# Side-chain changes in a minibinder against NusG

The surface that this binder covers on NusG, a bacterial transcription termination/antitermination protein, is made of one face of a helix, parts of several strands and the neighbouring loops. It combines aromatic and aliphatic side chains with charged ones and a loop rich in glycine and serine. The binder has 66 residues and two helices.

Target sequence: MTEKGGTDGQSATMEKNWFVVHTYSGYENKVRTNLEKRVDTMGMQDKIFRVVVPEEEEIDYKDGKKRAVMRKTFPGYVLVEMIMTDDSWYVVRNTPGVTGFIGSSGGGAKPTPLMPEEVDFILRQMGMKEGKVEMDVAEGDLVEVLEGPFANFQGRIEEVDAAKGKVKVAVEMFGRETKMELDFVQIRKI

Starting binder: PSIREAYRRLKHAALELFFSLAYAREVAEQSGDEELLRLVESMAREMMREFEKARAVFLRRIREQQ

Here is the predicted structure of the unmutated complex.
């Protein structure tokens, strides 16, 4: 068998990748707005696709009330999904507020894109991707529920969705079986 | 000090380390230093793995305080 899976040597010329762009602190939203505008005015819609300022929703209490606020999770940085070319590089690099691409060694060279596992890591930390979760559980395993109204109950895993980090668990309570979907961090293998 | 603020600070430091390692990897690649390249790649993988474990614990503790 000489076929090698997972390799595609046919499409090296139009690769869309994620890049990290450094900005002056506090300018992240201005950079996003400015870059999005430049994409439109300079016709870069087929090269620059998403501009993301990393934020997470947090619950904050003010005056005794719960409020959802957005907090920047990585001040001074903006993520850009793009095809790297001389033109697209120039448009991003010269957007007001941008100080440079991360991962560039200097010398005017274009940055090397992040490896897929590095992109997955960053996106997960920024709440943008659930990604693959490394789990040591399988269908039929006994687990304990760690949190929520069913904490400390035990159940059997019926289904594992490793891509989303979810498990379907049949939990026995008071002689009845209740099926529920849990995050893998909400259970512990017995 | 709070568990939420501690997690936020730790996450920021982990991302800064991650980017520093990405820079070092590029330098190692361009210089052809295979030993340095292996060390940097190993360090990045281990840091990512260990941080994901810590993240799971921090997020659980944060939820327990609500």

Structures and binding changes alike are computed rather than measured, reflecting how a prediction rates each variant's interface. Each variant is made from, and compared with, the best design so far, called the working design.

## R55K

Binder R55, on helix 2, only grazes target R124 and Q125. Bearing R55K, the binder is predicted to bind with about unchanged strength. The lysine hydrogen-bonds to Q125, and binder R45 gains a salt bridge to target E117, but the starting binder remains the working design.

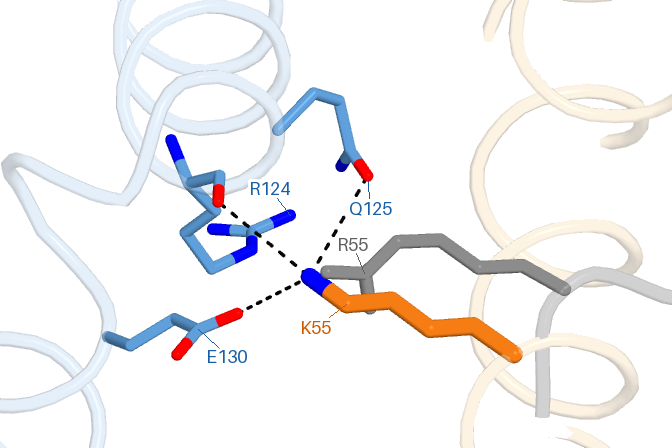
R55K, with the old side chain in gray, the new one in orange, and target R124, Q125 and E130 in blue. These views use one predicted model apiece and draw its polar contacts as dashes; the discussion ignores those that don't recur across predictions.

## H12I

On helix 1, binder H12 rests against target F74. With H12I, predicted binding stays about where it was. Isoleucine touches both F74 and target P75, while binder R8 loses its salt bridge to target E58. Gain and loss may cancel, and H12 stays.

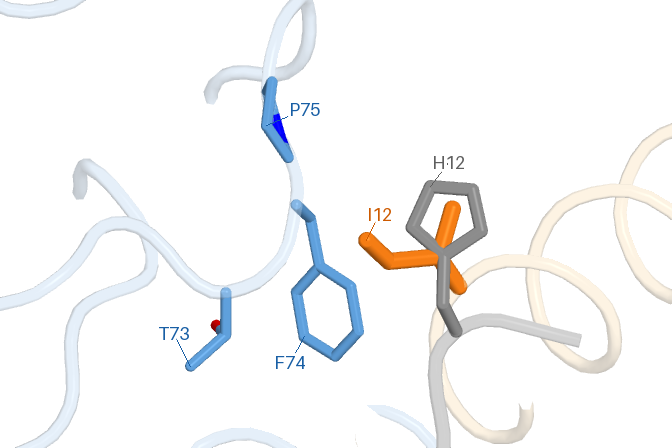
H12I beside target T73, F74 and P75.

## E16A

Binder E16, on helix 1, hydrogen-bonds to target Y77. The prediction places E16A below the working design. No reliable pose emerges, so contacts cannot explain the loss, though alanine may be too small to engage this surface. The change is dropped.

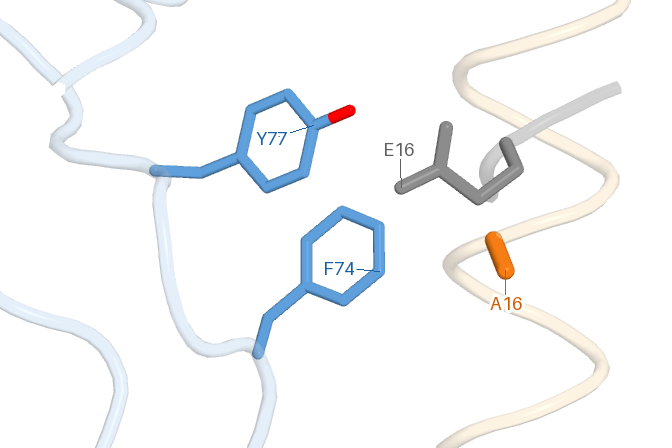
E16A with target F74 and Y77.

## R60K

Binder R60, late in helix 2, brushes target L146 and E147, outside the main site. For this binder, R60K is predicted to be roughly neutral. Lysine forms a salt bridge with target D183, and binder M48 loses contact with target E117. R60 is retained.

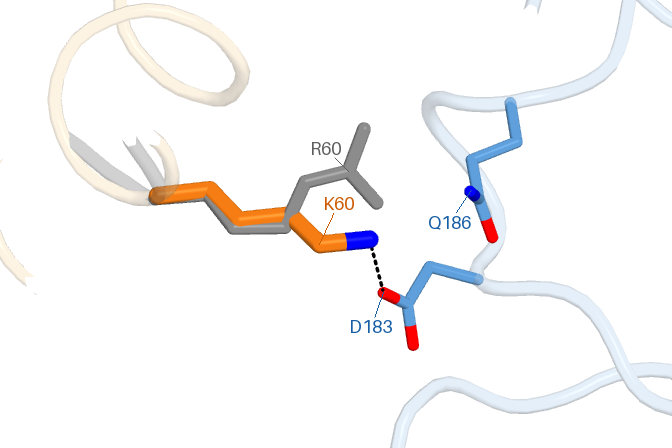
R60K near target D183 and Q186, with the old binder laid onto the new pose.

## F18L

Binder F18, on helix 1, lies against E118, F121 and I122 of the target helix. If the binder undergoes F18L, its complex is expected to form more readily. Leucine touches the same three residues. Binder L15 now reaches target I122 and binder R45 pairs with target E117, although binder R55 nears the like-charged target R124 and binder R8 stops packing against target R71. A smaller hydrophobic side chain probably lets the helices settle together better. F18L enters the working design.

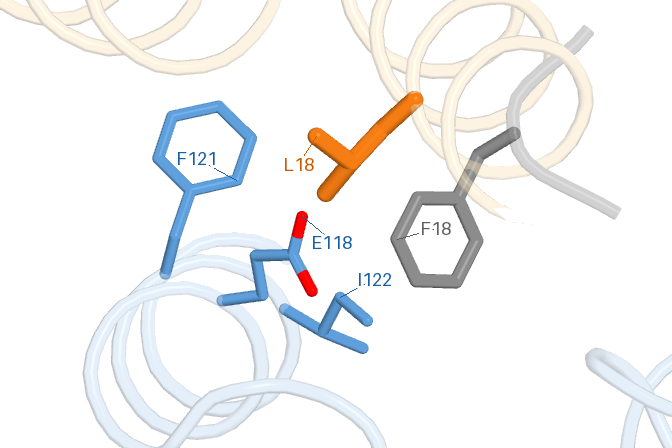
F18L against target E118, F121 and I122.

## M48I

From helix 2, binder M48 contacts target E117, E118 and F121. With the M48I substitution, the binder has about the same modelled binding strength. Isoleucine keeps all three contacts, but the pose shifts: among other differences, binder A14 meets target F121 and binder F51 leaves target Q125. Another hydrophobic side chain of similar size seems to serve equally well. M48 stays.

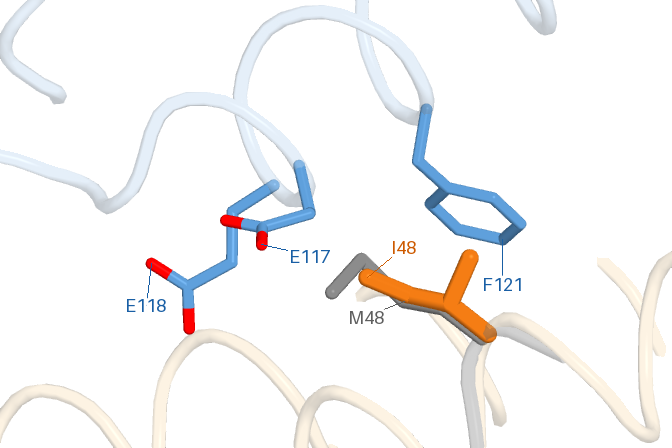
M48I with target E117, E118 and F121, the old binder overlaid on the new pose.

## E52D

Binder E52, on helix 2, touches target F121, forms a salt bridge with R124 and hydrogen-bonds to Q125. Computed binding essentially stays put with E52D. Aspartate is one carbon shorter yet makes all three interactions, which suggests some leeway in the reach of this acid. The change is not kept.

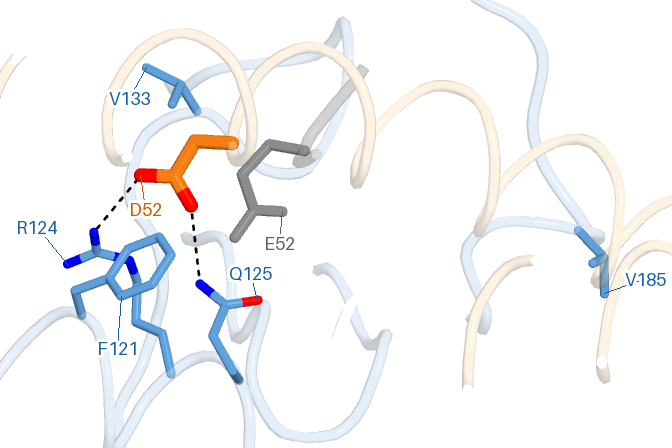
E52D among target residues including F121, R124 and Q125.

## K53R

Binder K53, on helix 2, has no consistent partner on the target. The calculation puts K53R about level with the working design. Arginine reaches target V185, but this contact outside the main site appears to add little, and K53 remains.

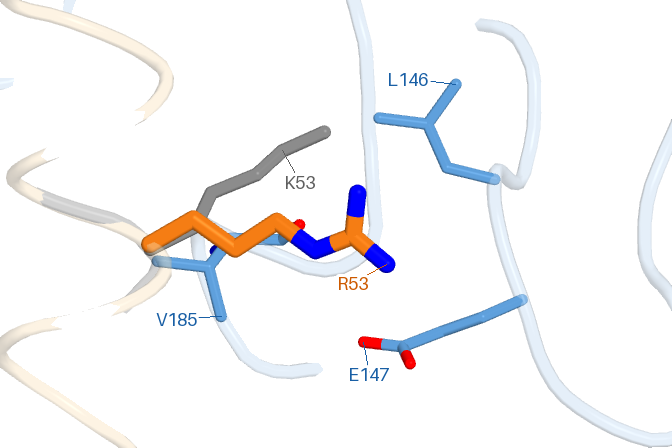
K53R near target L146, E147 and V185, with the old binder superimposed on the new pose.

## L18Y

Binder L18 sits against target E118, F121 and I122. For this binder, L18Y is predicted to hinder binding severely. The variant cannot be placed on the target with confidence, so any reason is an inference. Tyrosine restores the aromatic bulk of phenylalanine and adds a hydroxyl, which is costly to bury without a partner. That would fit the order of leucine, then phenylalanine, then tyrosine in size and polarity. Leucine stays.

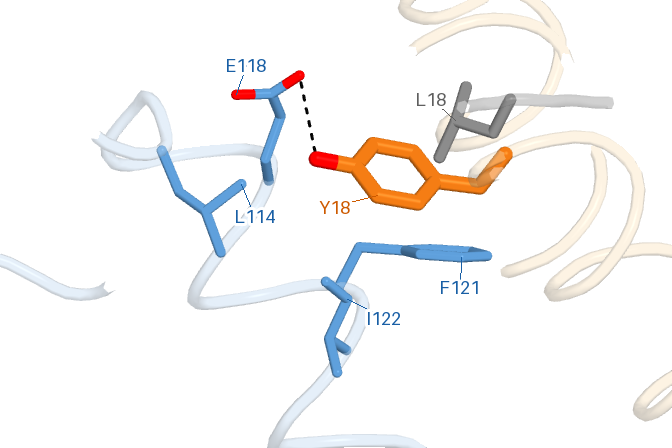
L18Y with target L114, E118, F121 and I122.

## R55A

In the working design, binder R55 hydrogen-bonds to target Q125 and lies near the like-charged R124. If the binder undergoes R55A, its complex is expected to form about as readily. Alanine makes no lasting contact, and binder E26 stops packing against target S105. Relief from repulsion may offset the lost bond, or the position may simply matter little. R55 is retained.

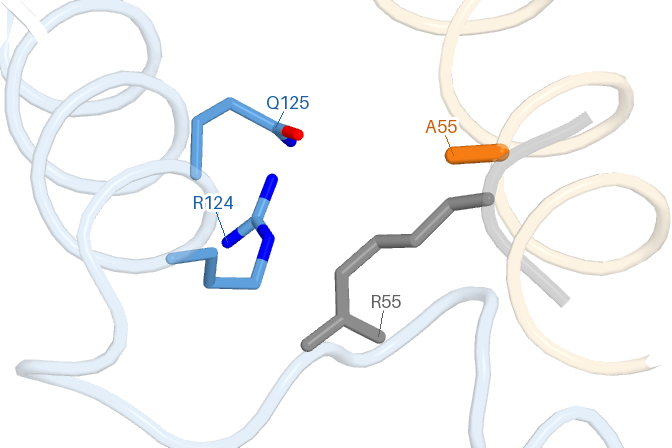
R55A beside target R124 and Q125.

## R45N

Binder R45, on helix 2, forms a salt bridge with target E117. Bearing R45N, the binder is predicted to bind about as strongly. Asparagine only skims E117, so the bridge seems dispensable, as is common where water competes for charged groups. The working design is unchanged.

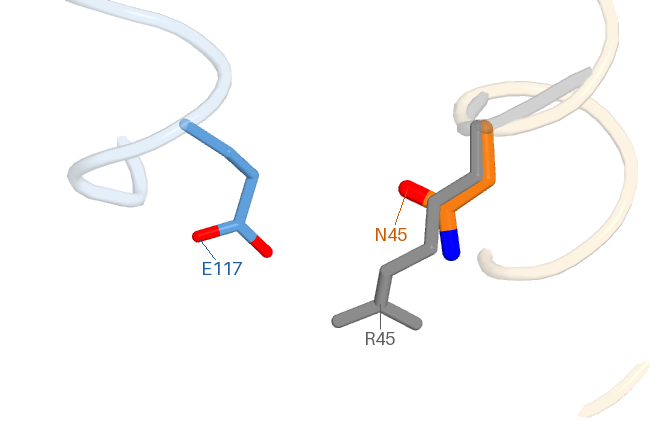
R45N and target E117, with the old binder laid onto the new pose.

## Y23D

Binder Y23, on helix 1, makes glancing contact with S104 and S105 in the target's glycine- and serine-rich loop. With Y23D, predicted binding goes up. Aspartate hydrogen-bonds to the backbone of target G103. Glycine leaves its backbone accessible, and a short hydrogen-bond acceptor probably suits it better than a bulky ring. Y23D joins F18L in the working design.

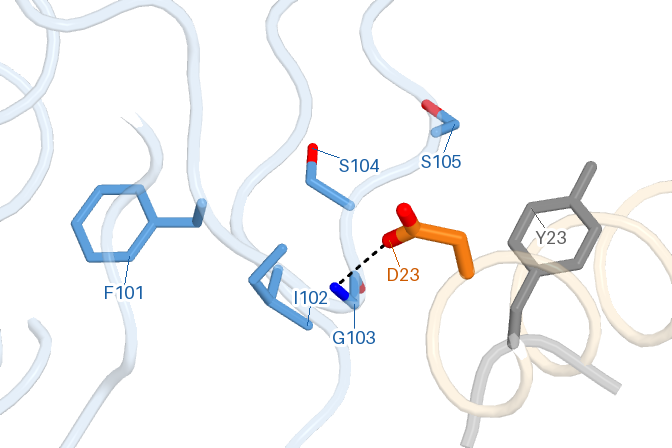
Y23D alongside target F101, I102, G103, S104 and S105.

## E26H

One helical turn along, binder E26 lies against target G103, S104 and S105 and hydrogen-bonds to T112. The prediction ranks E26H above the working design. Histidine preserves those contacts and adds a hydrogen bond to the G103 backbone. Its ring can donate or accept hydrogen bonds and offers a flat face, which may suit this loop. E26H is carried forward.

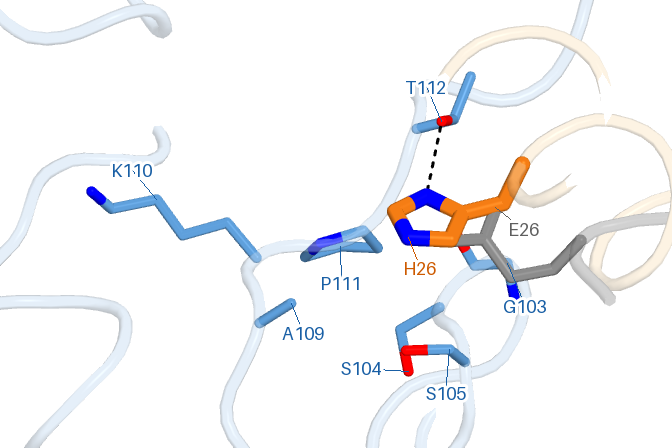
E26H with target residues including G103, S104, S105 and T112.

## M48N

Binder M48 spans target E117, E118 and F121. For this binder, M48N greatly hinders modelled binding. Asparagine keeps only F121. Binder A14 and M47 also come to touch that ring, but binder K11 loses its hydrogen bond to the target Q125 backbone, and binder E16 loses target Y77. Since isoleucine is tolerated, the likely problem is a short polar group where hydrophobic bulk is needed. M48 stays.

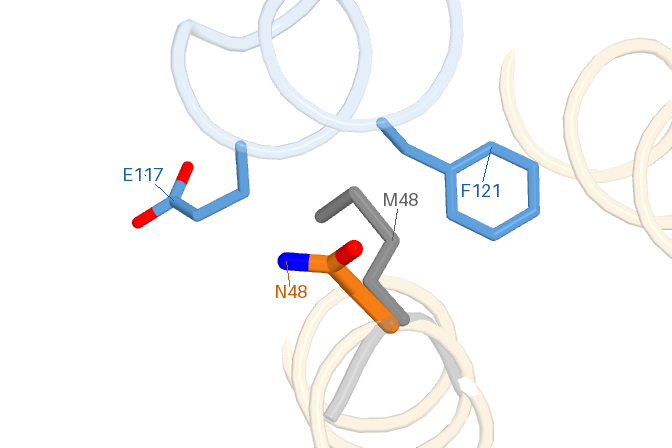
M48N with target E117 and F121, the old binder overlaid on the new pose.

## A22V

Binder A22, on helix 1, scarcely reaches target I102, G103 and L114. If the binder undergoes A22V, its complex is predicted to form more readily. Valine packs against I102, and binder R25 gains a hydrogen bond to the backbone of target P113. The two extra methyl groups probably fill space that alanine leaves empty. A22V enters the working design.

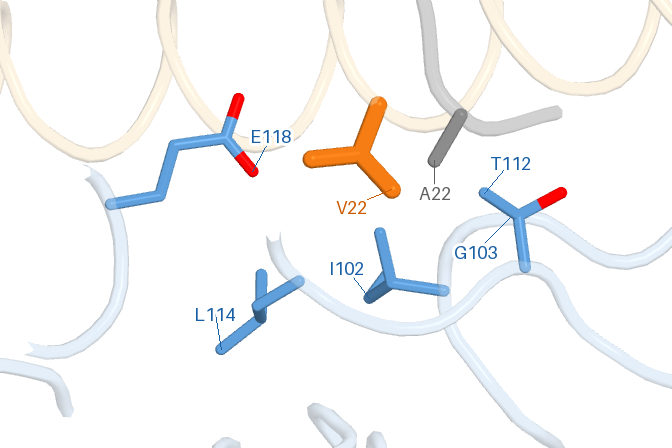
A22V among target I102, G103, T112, L114 and E118.

## R55K on F18L/A22V/Y23D/E26H

In this background, binder R55 hydrogen-bonds to target Q125. Carrying R55K, the binder shows little difference in predicted strength. Lysine keeps that bond and adds a salt bridge to target E130, while binder R25 touches target T112. Position 55 again seems permissive, and the change is set aside.

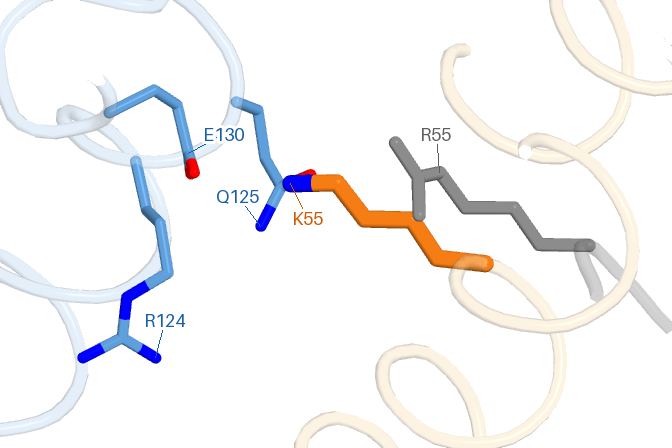
R55K near target R124, Q125 and E130.

## E16N

Binder E16 still hydrogen-bonds to target Y77. With E16N, computed binding holds roughly steady. Asparagine gives up that bond and rests against target F74 instead. Set beside E16A, this suggests that the position needs enough side chain to make some contact, although the two changes are tested in different backgrounds. E16 stays.

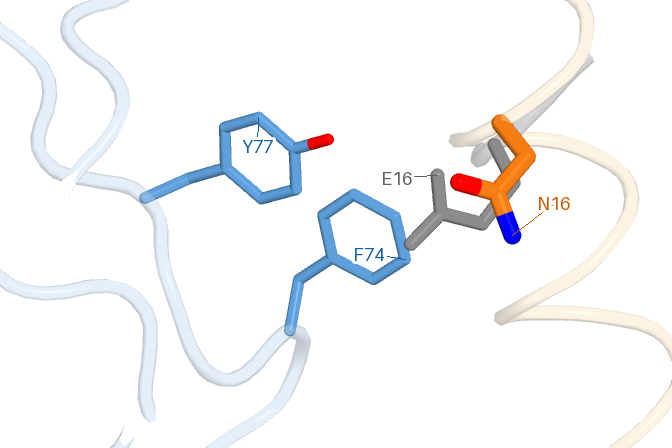
E16N beside target F74 and Y77.

## E41V

Binder E41, on helix 2, leans on target M115. The prediction places E41V about level with the working design. Valine touches M115 too, so the contact apparently does not depend on charge. E41 is retained.

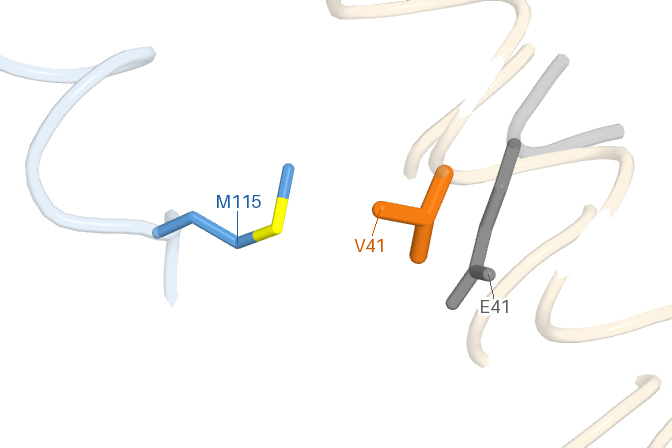
E41V next to target M115.

## The final design

The best design carries F18L/A22V/Y23D/E26H, all on helix 1. Its predicted binding is far better than that of the start, and its interface is modelled with confidence.

Final binder: PSIREAYRRLKHAALELLFSLVDARHVAEQSGDEELLRLVESMAREMMREFEKARAVFLRRIREQQ

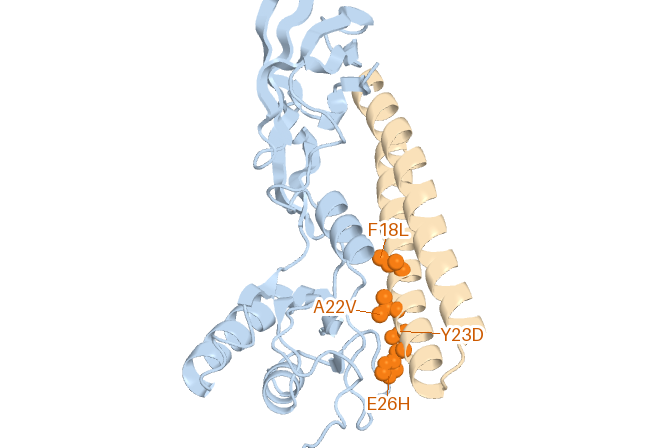
The final complex, with the target in pale blue, the binder in pale orange and side chains that differ from the start as orange spheres.

## What this target wants from a binder

The predictions favor a closely fitted hydrophobic core. Binder L15, L18, F19 and V22 together cover target V20, F74, Y77, I102, F121 and I122, while binder M48 and F51 meet F121 from helix 2. Of the residues tried, leucine does best at 18, valine beats alanine at 22, and methionine or isoleucine serves at 48. The roles of L15, F19 and F51 rest on contacts alone.

At the target loop from G103 to S105, the predictions favor compact polar side chains that hydrogen-bond to backbone, namely binder D23 and H26. Around the core, binder R8, K11, R25 and R45 pair with target glutamates, and either acid at 52 pairs with target R124. The changes tried at binder 12, 41, 45, 53, 55 and 60 make little predicted difference, even when they add a contact.

The predictions argue against aromatic bulk at 18, especially tyrosine, against the short polar asparagine at 48, and against trimming position 16 to alanine.